An aspartate on one of the target's helices stood out in this site, because the starting nanobody gathered its CDR2 loop around it, offering hydrogen bonds from both backbone and side chain. The target was the antitoxin subunit of a toxin-antitoxin system from Pseudomonadota, and the binder was a 123-residue VHH. Every structure and outcome here was predicted computationally, and none has been tested in the lab.

Target sequence: MNKDVFQGIVDICQTHAERLHWSMQHLADKQPYTAASLSELTEIELAVFDQFIVRFSKLQDVMGAKLFPAVIELTYEEGELTTFIDKLNRLEKIGALGSVEQWLKLREMRNQFAHDYPDDPEIQSALLNKAFGMAGQLLQCLDHVVCFAAKYQ

Starting nanobody: EVQLLESGGGEVQPGGSLRLSCAASGFTVSSRAMSWYRQAPGKQREWVSTILISGSTYYAESVKGRFTISRDNAKNTLYLQMSSLRAEDTAVYYCATSEGENYYPVIGTVDYWGQGTLVTVKP

Here is the predicted structure of the unmutated complex.
């Protein structure tokens, strides 16, 4: 793996992470959200919420599609990894990923954002509150992977 | 057993500079995300800056470009270099961290606070 290419992938992840963090910063003081408090969001806050969803999704996507395969290649691991789950299990075993189970939950949250936004305000508020907690876990996962990869630079 | 001890606060003129220190014990400063918070009289405590385990840094918009967070692993100490200080920066500044991996500065809970150090920027 070319180290400049690897660093380019990390830089993309960090850009998404910075913008995700920015959106969380502007929304955090209104947690926990309720059906009532969602009805009181300003147009600006709704736009920040959309940015949160987009950045969560893009970061999760780039980590899974580019960062994780790049870490495997960086470490020159023996054997053939034929499935995505095999790659995740390898990353967990070598210490790059803290928990495969947690990553799959983060992917499921990202998938919920890829589908229609719920119409029910009670479901919307529950989803948003869960997503804020999971966004922190996603950012921490990125930080852990970056720390791990530094050993191979 | 985790302890955080802030120092370096004081009085300064507008436009001046100060460096705050937070001596940590019970853990290594590079093993956790570390943050600075501040609380002006009569206001809610607000987040100022975070340094992650990777060394990545984040800043509140009100301080971006003027404050720099850093750490010295050999001294086990977190720093906040403050410059271009304004009257609205007057506050008690707190060093903060959490137990384990659940901490993230905006949405995580802070498990440990220092005692605080007062920064006063004269009008």

Numbering runs sequentially along each chain, without an antibody scheme. The aspartate was target Asp143, met by binder Leu52, Ile53 and Ser54. Elsewhere, the binder's framework Trp47, CDR2 Tyr58 and CDR3 Tyr104 surrounded target His21. A script chose each substitution and applied it to the running best, initially this starting design.

V106D sent computed binding sharply down. In CDR3, binder Val106 had rested against target Met24 and Gln25, whereas the mutant could not be placed on the target with confidence. A charged carboxylate is costly to pull out of water, and probably made a poor neighbour for the oily methionine side chain.

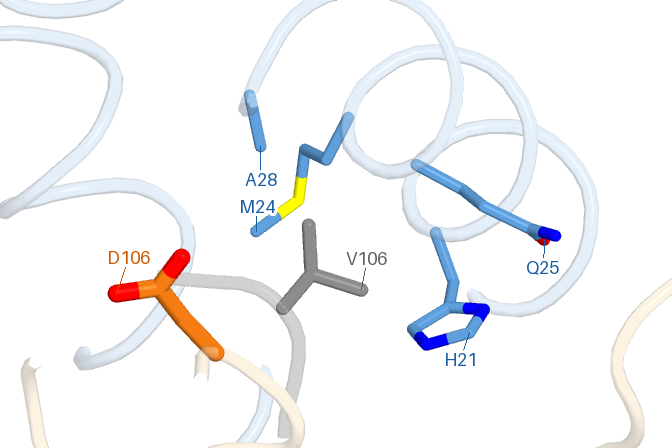
V106D laid onto the earlier design's pose, with the old side chain in gray, the new one in orange, and target His21, Met24, Gln25 and Ala28 in blue. In every panel, a dashed line is a polar contact in that particular model; only those that persist from model to model count as bonds in the text.

With Y104F, computed binding went down. Binder Tyr104 had lain against target His21, Gly136 and Leu139. Phenylalanine kept the ring and removed only the hydroxyl, yet no reliable bound arrangement emerged. That suggested a role for the hydroxyl, although the starting contacts did not reveal one.

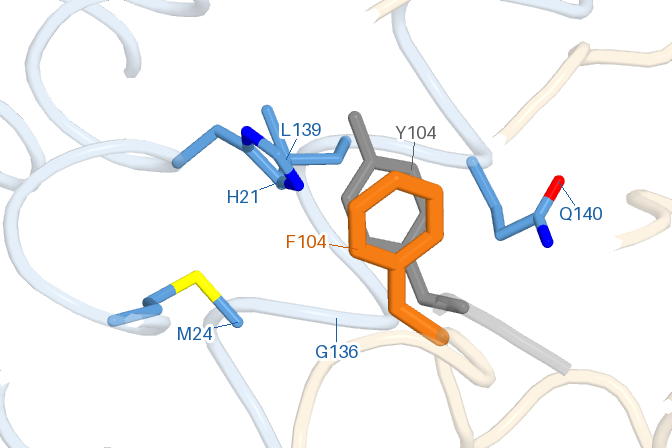
Y104F among target His21, Met24, Gly136, Leu139 and Gln140.

A33P, in CDR1, raised computed binding and became the running best. Neither alanine nor proline touched the target consistently, though binder Ser54 gained a close contact with target Asp143. Proline restricts the backbone and may have steadied the neighbouring loops, but the contacts alone did not explain the gain.

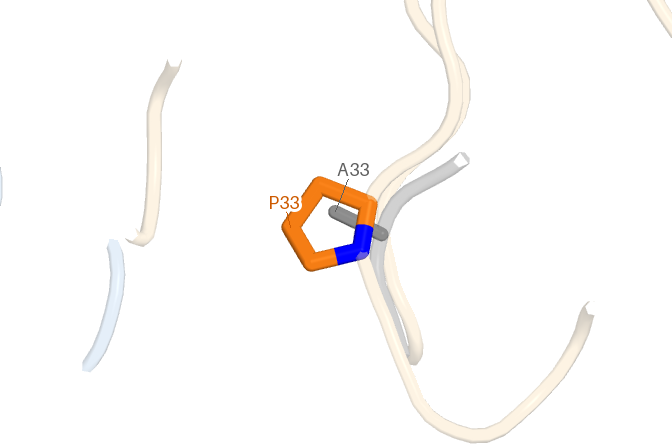
A33P in the binder, with no target residue near enough to be drawn.

Computed binding fell steeply for Y104H. In the running best, binder Tyr104 now hydrogen-bonded to target His21 and reached Met24 as well as Gly136 and Leu139. The histidine mutant had no trustworthy placement. Since phenylalanine had also lost ground, the position seemed to need tyrosine's combination of a broad ring and a polar tip.

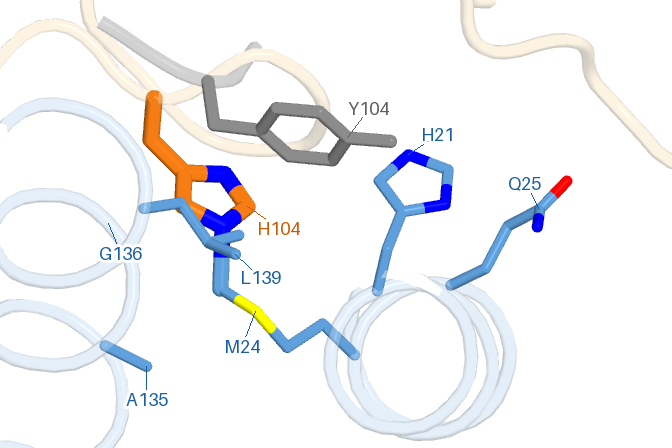
Y104H with target residues including His21, Met24, Gly136 and Leu139.

S56R, in CDR2, left computed binding about level and was not kept. Binder Ser56 had hydrogen-bonded to target Gln14; arginine leaned on that residue instead and formed a salt bridge with target Glu18. Meanwhile, binder Ser54 lost its packing against target Asp143 and Val146. The new charge pair may simply have offset what was given up.

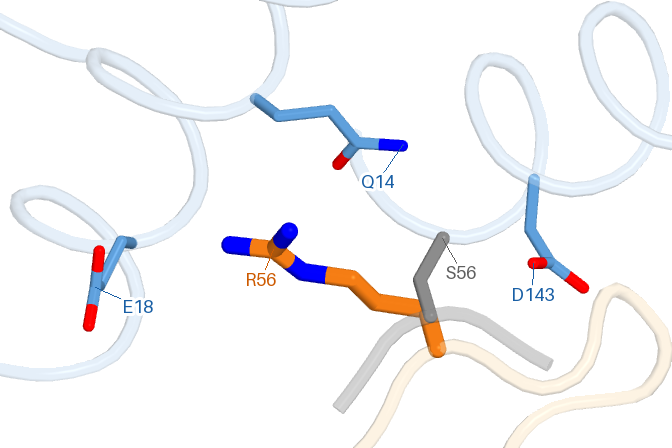
S56R beside target Gln14, Glu18 and Asp143.

The CDR3 substitution Y103W brought a large drop in computed binding. Binder Tyr103 had sat against target Gln140, and with tryptophan the prediction settled on no convincing complex. The bulkier indole may have fitted poorly along the helix, and it also lacked tyrosine's hydroxyl.

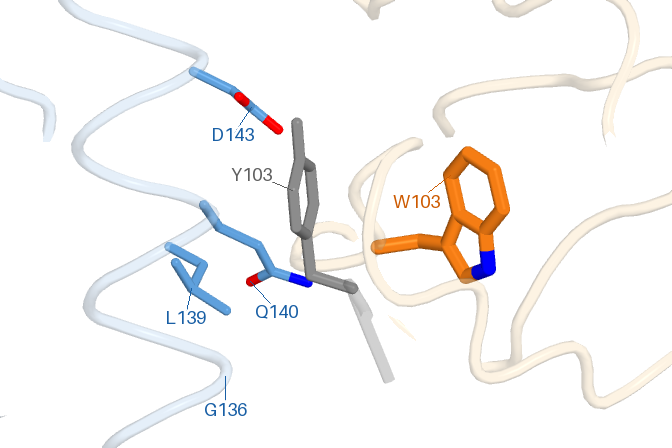
Y103W near target Gly136, Leu139, Gln140 and Asp143.

V106I moved computed binding up and joined A33P in the running best. Just before this substitution, binder Val106 had been in contact only with target Ala28; isoleucine lay against target His21, Met24 and Gln25. Its extra carbon probably filled the space along this helix better while keeping valine's branched, nonpolar character, a reading that also fitted the aspartate result.

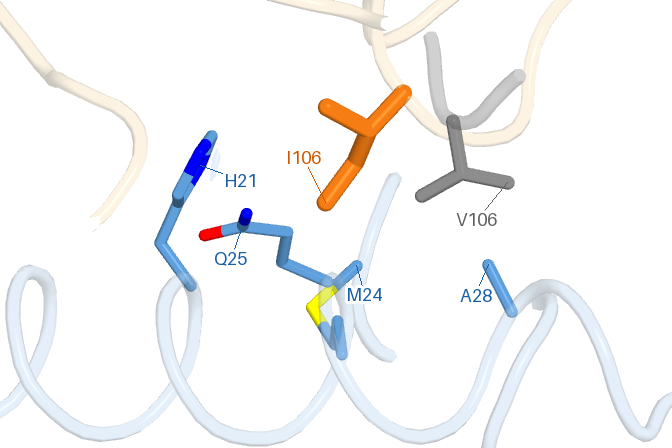
V106I alongside target His21, Met24, Gln25 and Ala28.

For Y103E, computed binding declined. Binder Tyr103 had made a backbone hydrogen bond with target Gln140, which glutamate only grazed. Binder Lys64 gained a salt bridge to target Glu18, but binder Tyr104 left target Met24, and binder Ile107 left target Phe132 and Gly133. The disturbance apparently spread along CDR3 and outweighed the added charge pair.

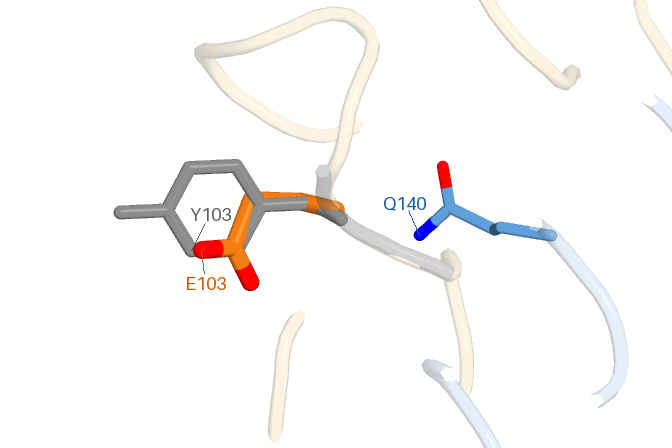
Y103E shown with target Gln140.

Computed binding rose with I53L, which was carried forward alongside A33P and V106I. In CDR2, binder Ile53 had made a backbone hydrogen bond to target Asp143 and touched Cys147. Leucine kept both interactions and also settled against Asp143. Moving the side chain's branch one carbon outward may have let the same volume fit the helix more closely.

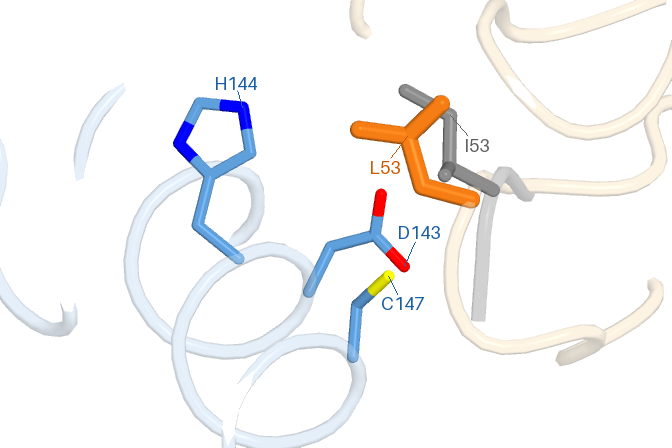
I53L next to target Asp143, His144 and Cys147.

Y103L drove computed binding far down. In the updated running best, binder Tyr103 nestled against target Gln140 and His144, hydrogen-bonded to Asp143 and His144, and kept its backbone bond with Gln140. Leucine held no lasting contact, and binder Tyr104 lost its own backbone bond to target Gln140. A shorter, purely nonpolar side chain seemed ill suited to this polar patch.

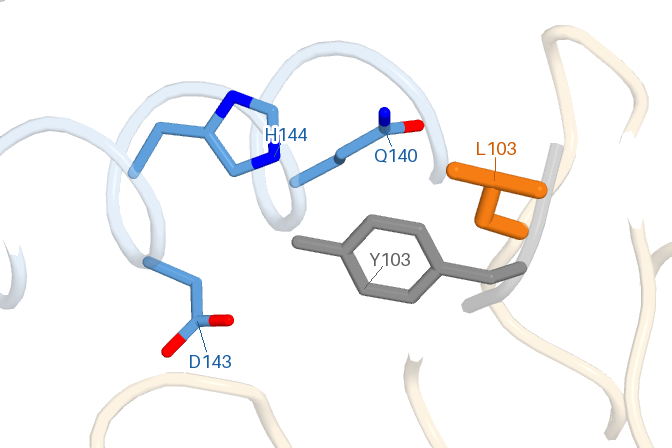
Y103L with target Gln140, Asp143 and His144.

N102G made little difference to computed binding, so the running best stood. Binder Asn102, in CDR3, had only brushed target Gln137 and Gln140, and glycine stayed marginally in touch with Gln140. Binder Glu101 lost a backbone bond to target Gln140, and binder Tyr103 and Leu53 lost packing against target Gln140 and Asp143, respectively. Neither the asparagine side chain nor those particular contacts appeared essential.

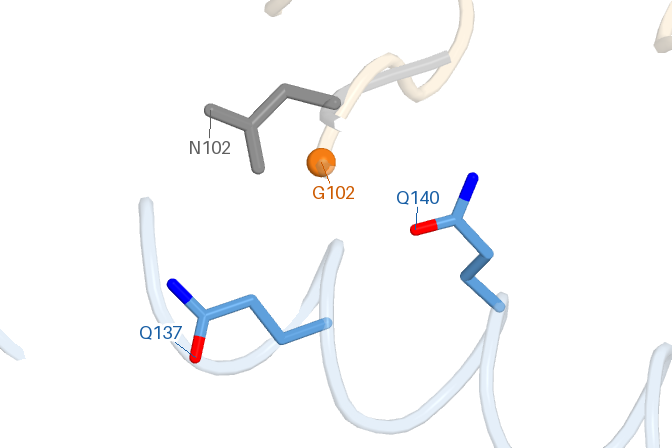
N102G near target Gln137 and Gln140.

P105L lowered computed binding by a wide margin. Binder Pro105 had scarcely reached target His21, and leucine made fuller contact with it. However, binder Tyr103 lost its hydrogen bonds to target Gln140 and Asp143, and binder Leu53 eased off Asp143. Proline's likely contribution was to hold CDR3 in a shape that positioned its neighbours.

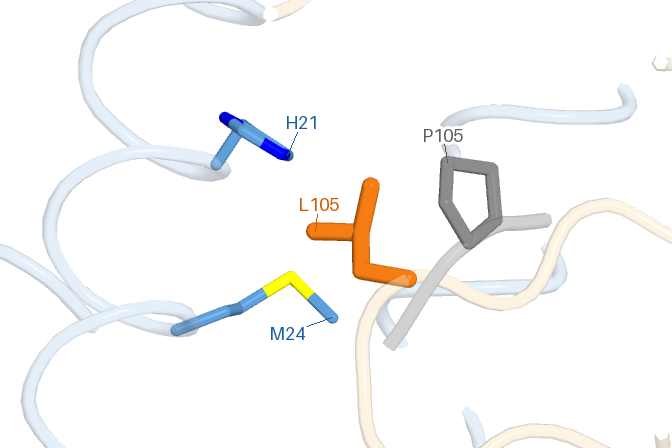
P105L beside target His21 and Met24.

With I107P, computed binding dropped heavily. Binder Ile107 had covered target Phe132, Gly133 and Gly136, where the glycines left room for a side chain to approach the helix. Proline kept Phe132 but otherwise shifted to target Met24 and Ala28, while binder Glu101 and Tyr104 lost their backbone bonds to target Gln140. Here, a constrained backbone probably bent the loop out of register.

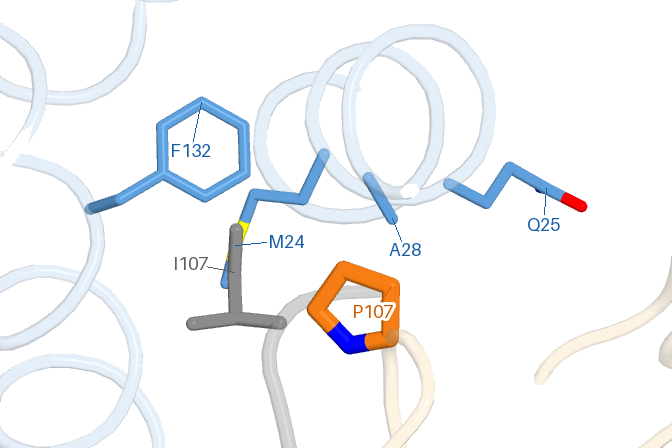
I107P, with the old binder laid onto the new pose, near target Met24, Gln25, Ala28 and Phe132.

Y103R took computed binding down. Arginine preserved the backbone hydrogen bond to target Gln140 but reproduced neither tyrosine's packing nor its bonds to target Asp143 and His144. Binder Ile106 also lost contact with target His21. Although an aspartate lay nearby, no salt bridge appeared, suggesting that opposite charge could not stand in for the ring's fit.

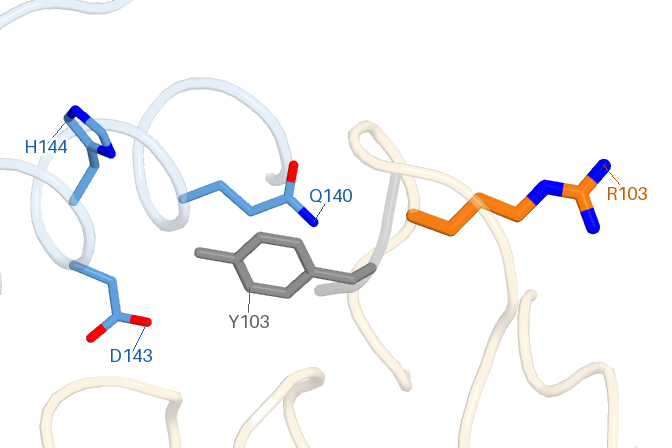
Y103R alongside target Gln140, Asp143 and His144.

The I107W mutant showed lower computed binding. Tryptophan left isoleucine's patch at target Phe132, Gly133 and Gly136 and lay against His21, Met24, Gln25 and Ala28 instead. Binder Tyr103 lost its hydrogen bond to target His144, and binder Tyr104 its backbone bond to target Gln140. As with proline, new contacts on the other helix did not seem to repay leaving the glycines.

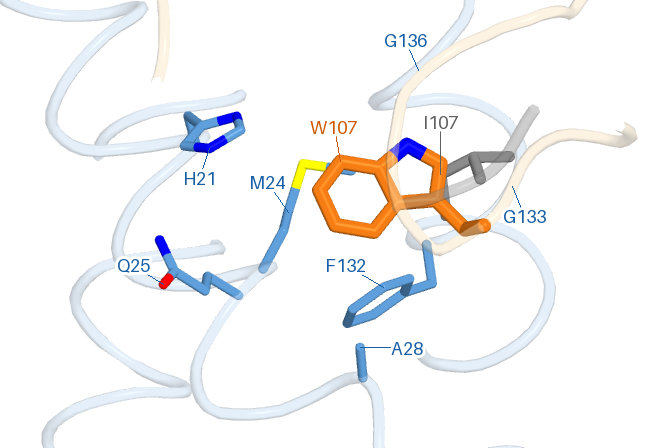
I107W among target His21, Met24, Gln25, Ala28, Phe132, Gly133 and Gly136.

Computed binding plunged with Y103P. Proline still touched target Gln140 but made none of tyrosine's hydrogen bonds, and binder Glu101 and Tyr104 lost their backbone bonds to that glutamine too. Lacking both the aromatic side chain and a backbone NH, proline probably removed direct interactions and distorted the loop at once.

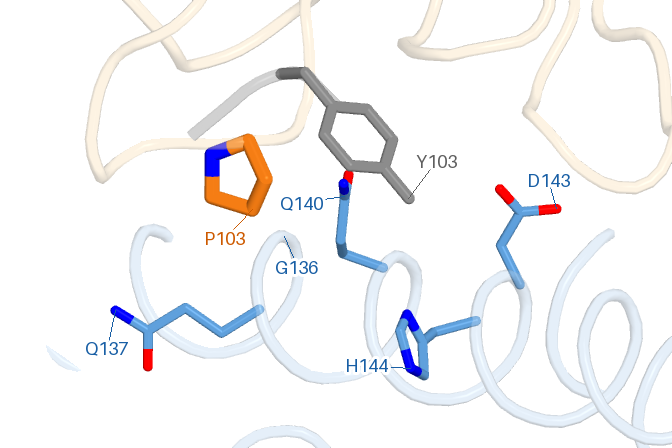
Y103P with target Gly136, Gln137, Gln140, Asp143 and His144.

The best design overall was A33P+I53L+V106I. Its computed binding was far above that of the starting nanobody, though the interface was predicted with only moderate confidence.

Final nanobody: EVQLLESGGGEVQPGGSLRLSCAASGFTVSSRPMSWYRQAPGKQREWVSTILLSGSTYYAESVKGRFTISRDNAKNTLYLQMSSLRAEDTAVYYCATSEGENYYPIIGTVDYWGQGTLVTVKP

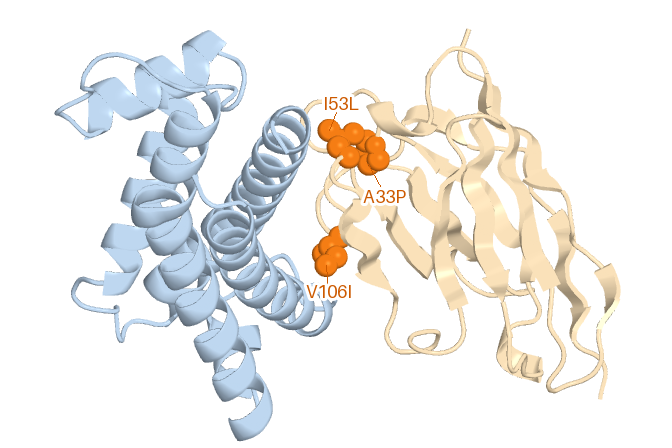
The whole final complex, with the target in pale blue, the binder in pale orange and the side chains of A33P+I53L+V106I as orange spheres.

The predictions favored a binder built around neighbouring CDR3 tyrosines. Binder Tyr103 engaged the polar patch of target Gln140, Asp143 and His144, while binder Tyr104 spanned from target His21 to Gly136, Leu139 and Gln140. Every replacement tried at either position lowered computed binding, so both appeared to need an aromatic ring with a hydroxyl.

Around them, the predictions preferred medium-sized, branched nonpolar side chains: binder Ile106 against target His21, Met24 and Gln25, binder Ile107 over target Phe132 and the nearby glycines, and binder Leu53 against target Asp143 and Cys147. Proline was favored at binder positions 33 and 105, probably for loop shape. Binder Trp47, Leu52, Ser54 and Tyr58 also contacted the target, but were never varied.

The substitutions to avoid, by these predictions, were a negative charge at binder position 106, proline or tryptophan at 107, leucine at 105, and the loss of either CDR3 tyrosine at 103 and 104. A new salt bridge or extra packing brought no predicted benefit when established contacts elsewhere were given up in exchange.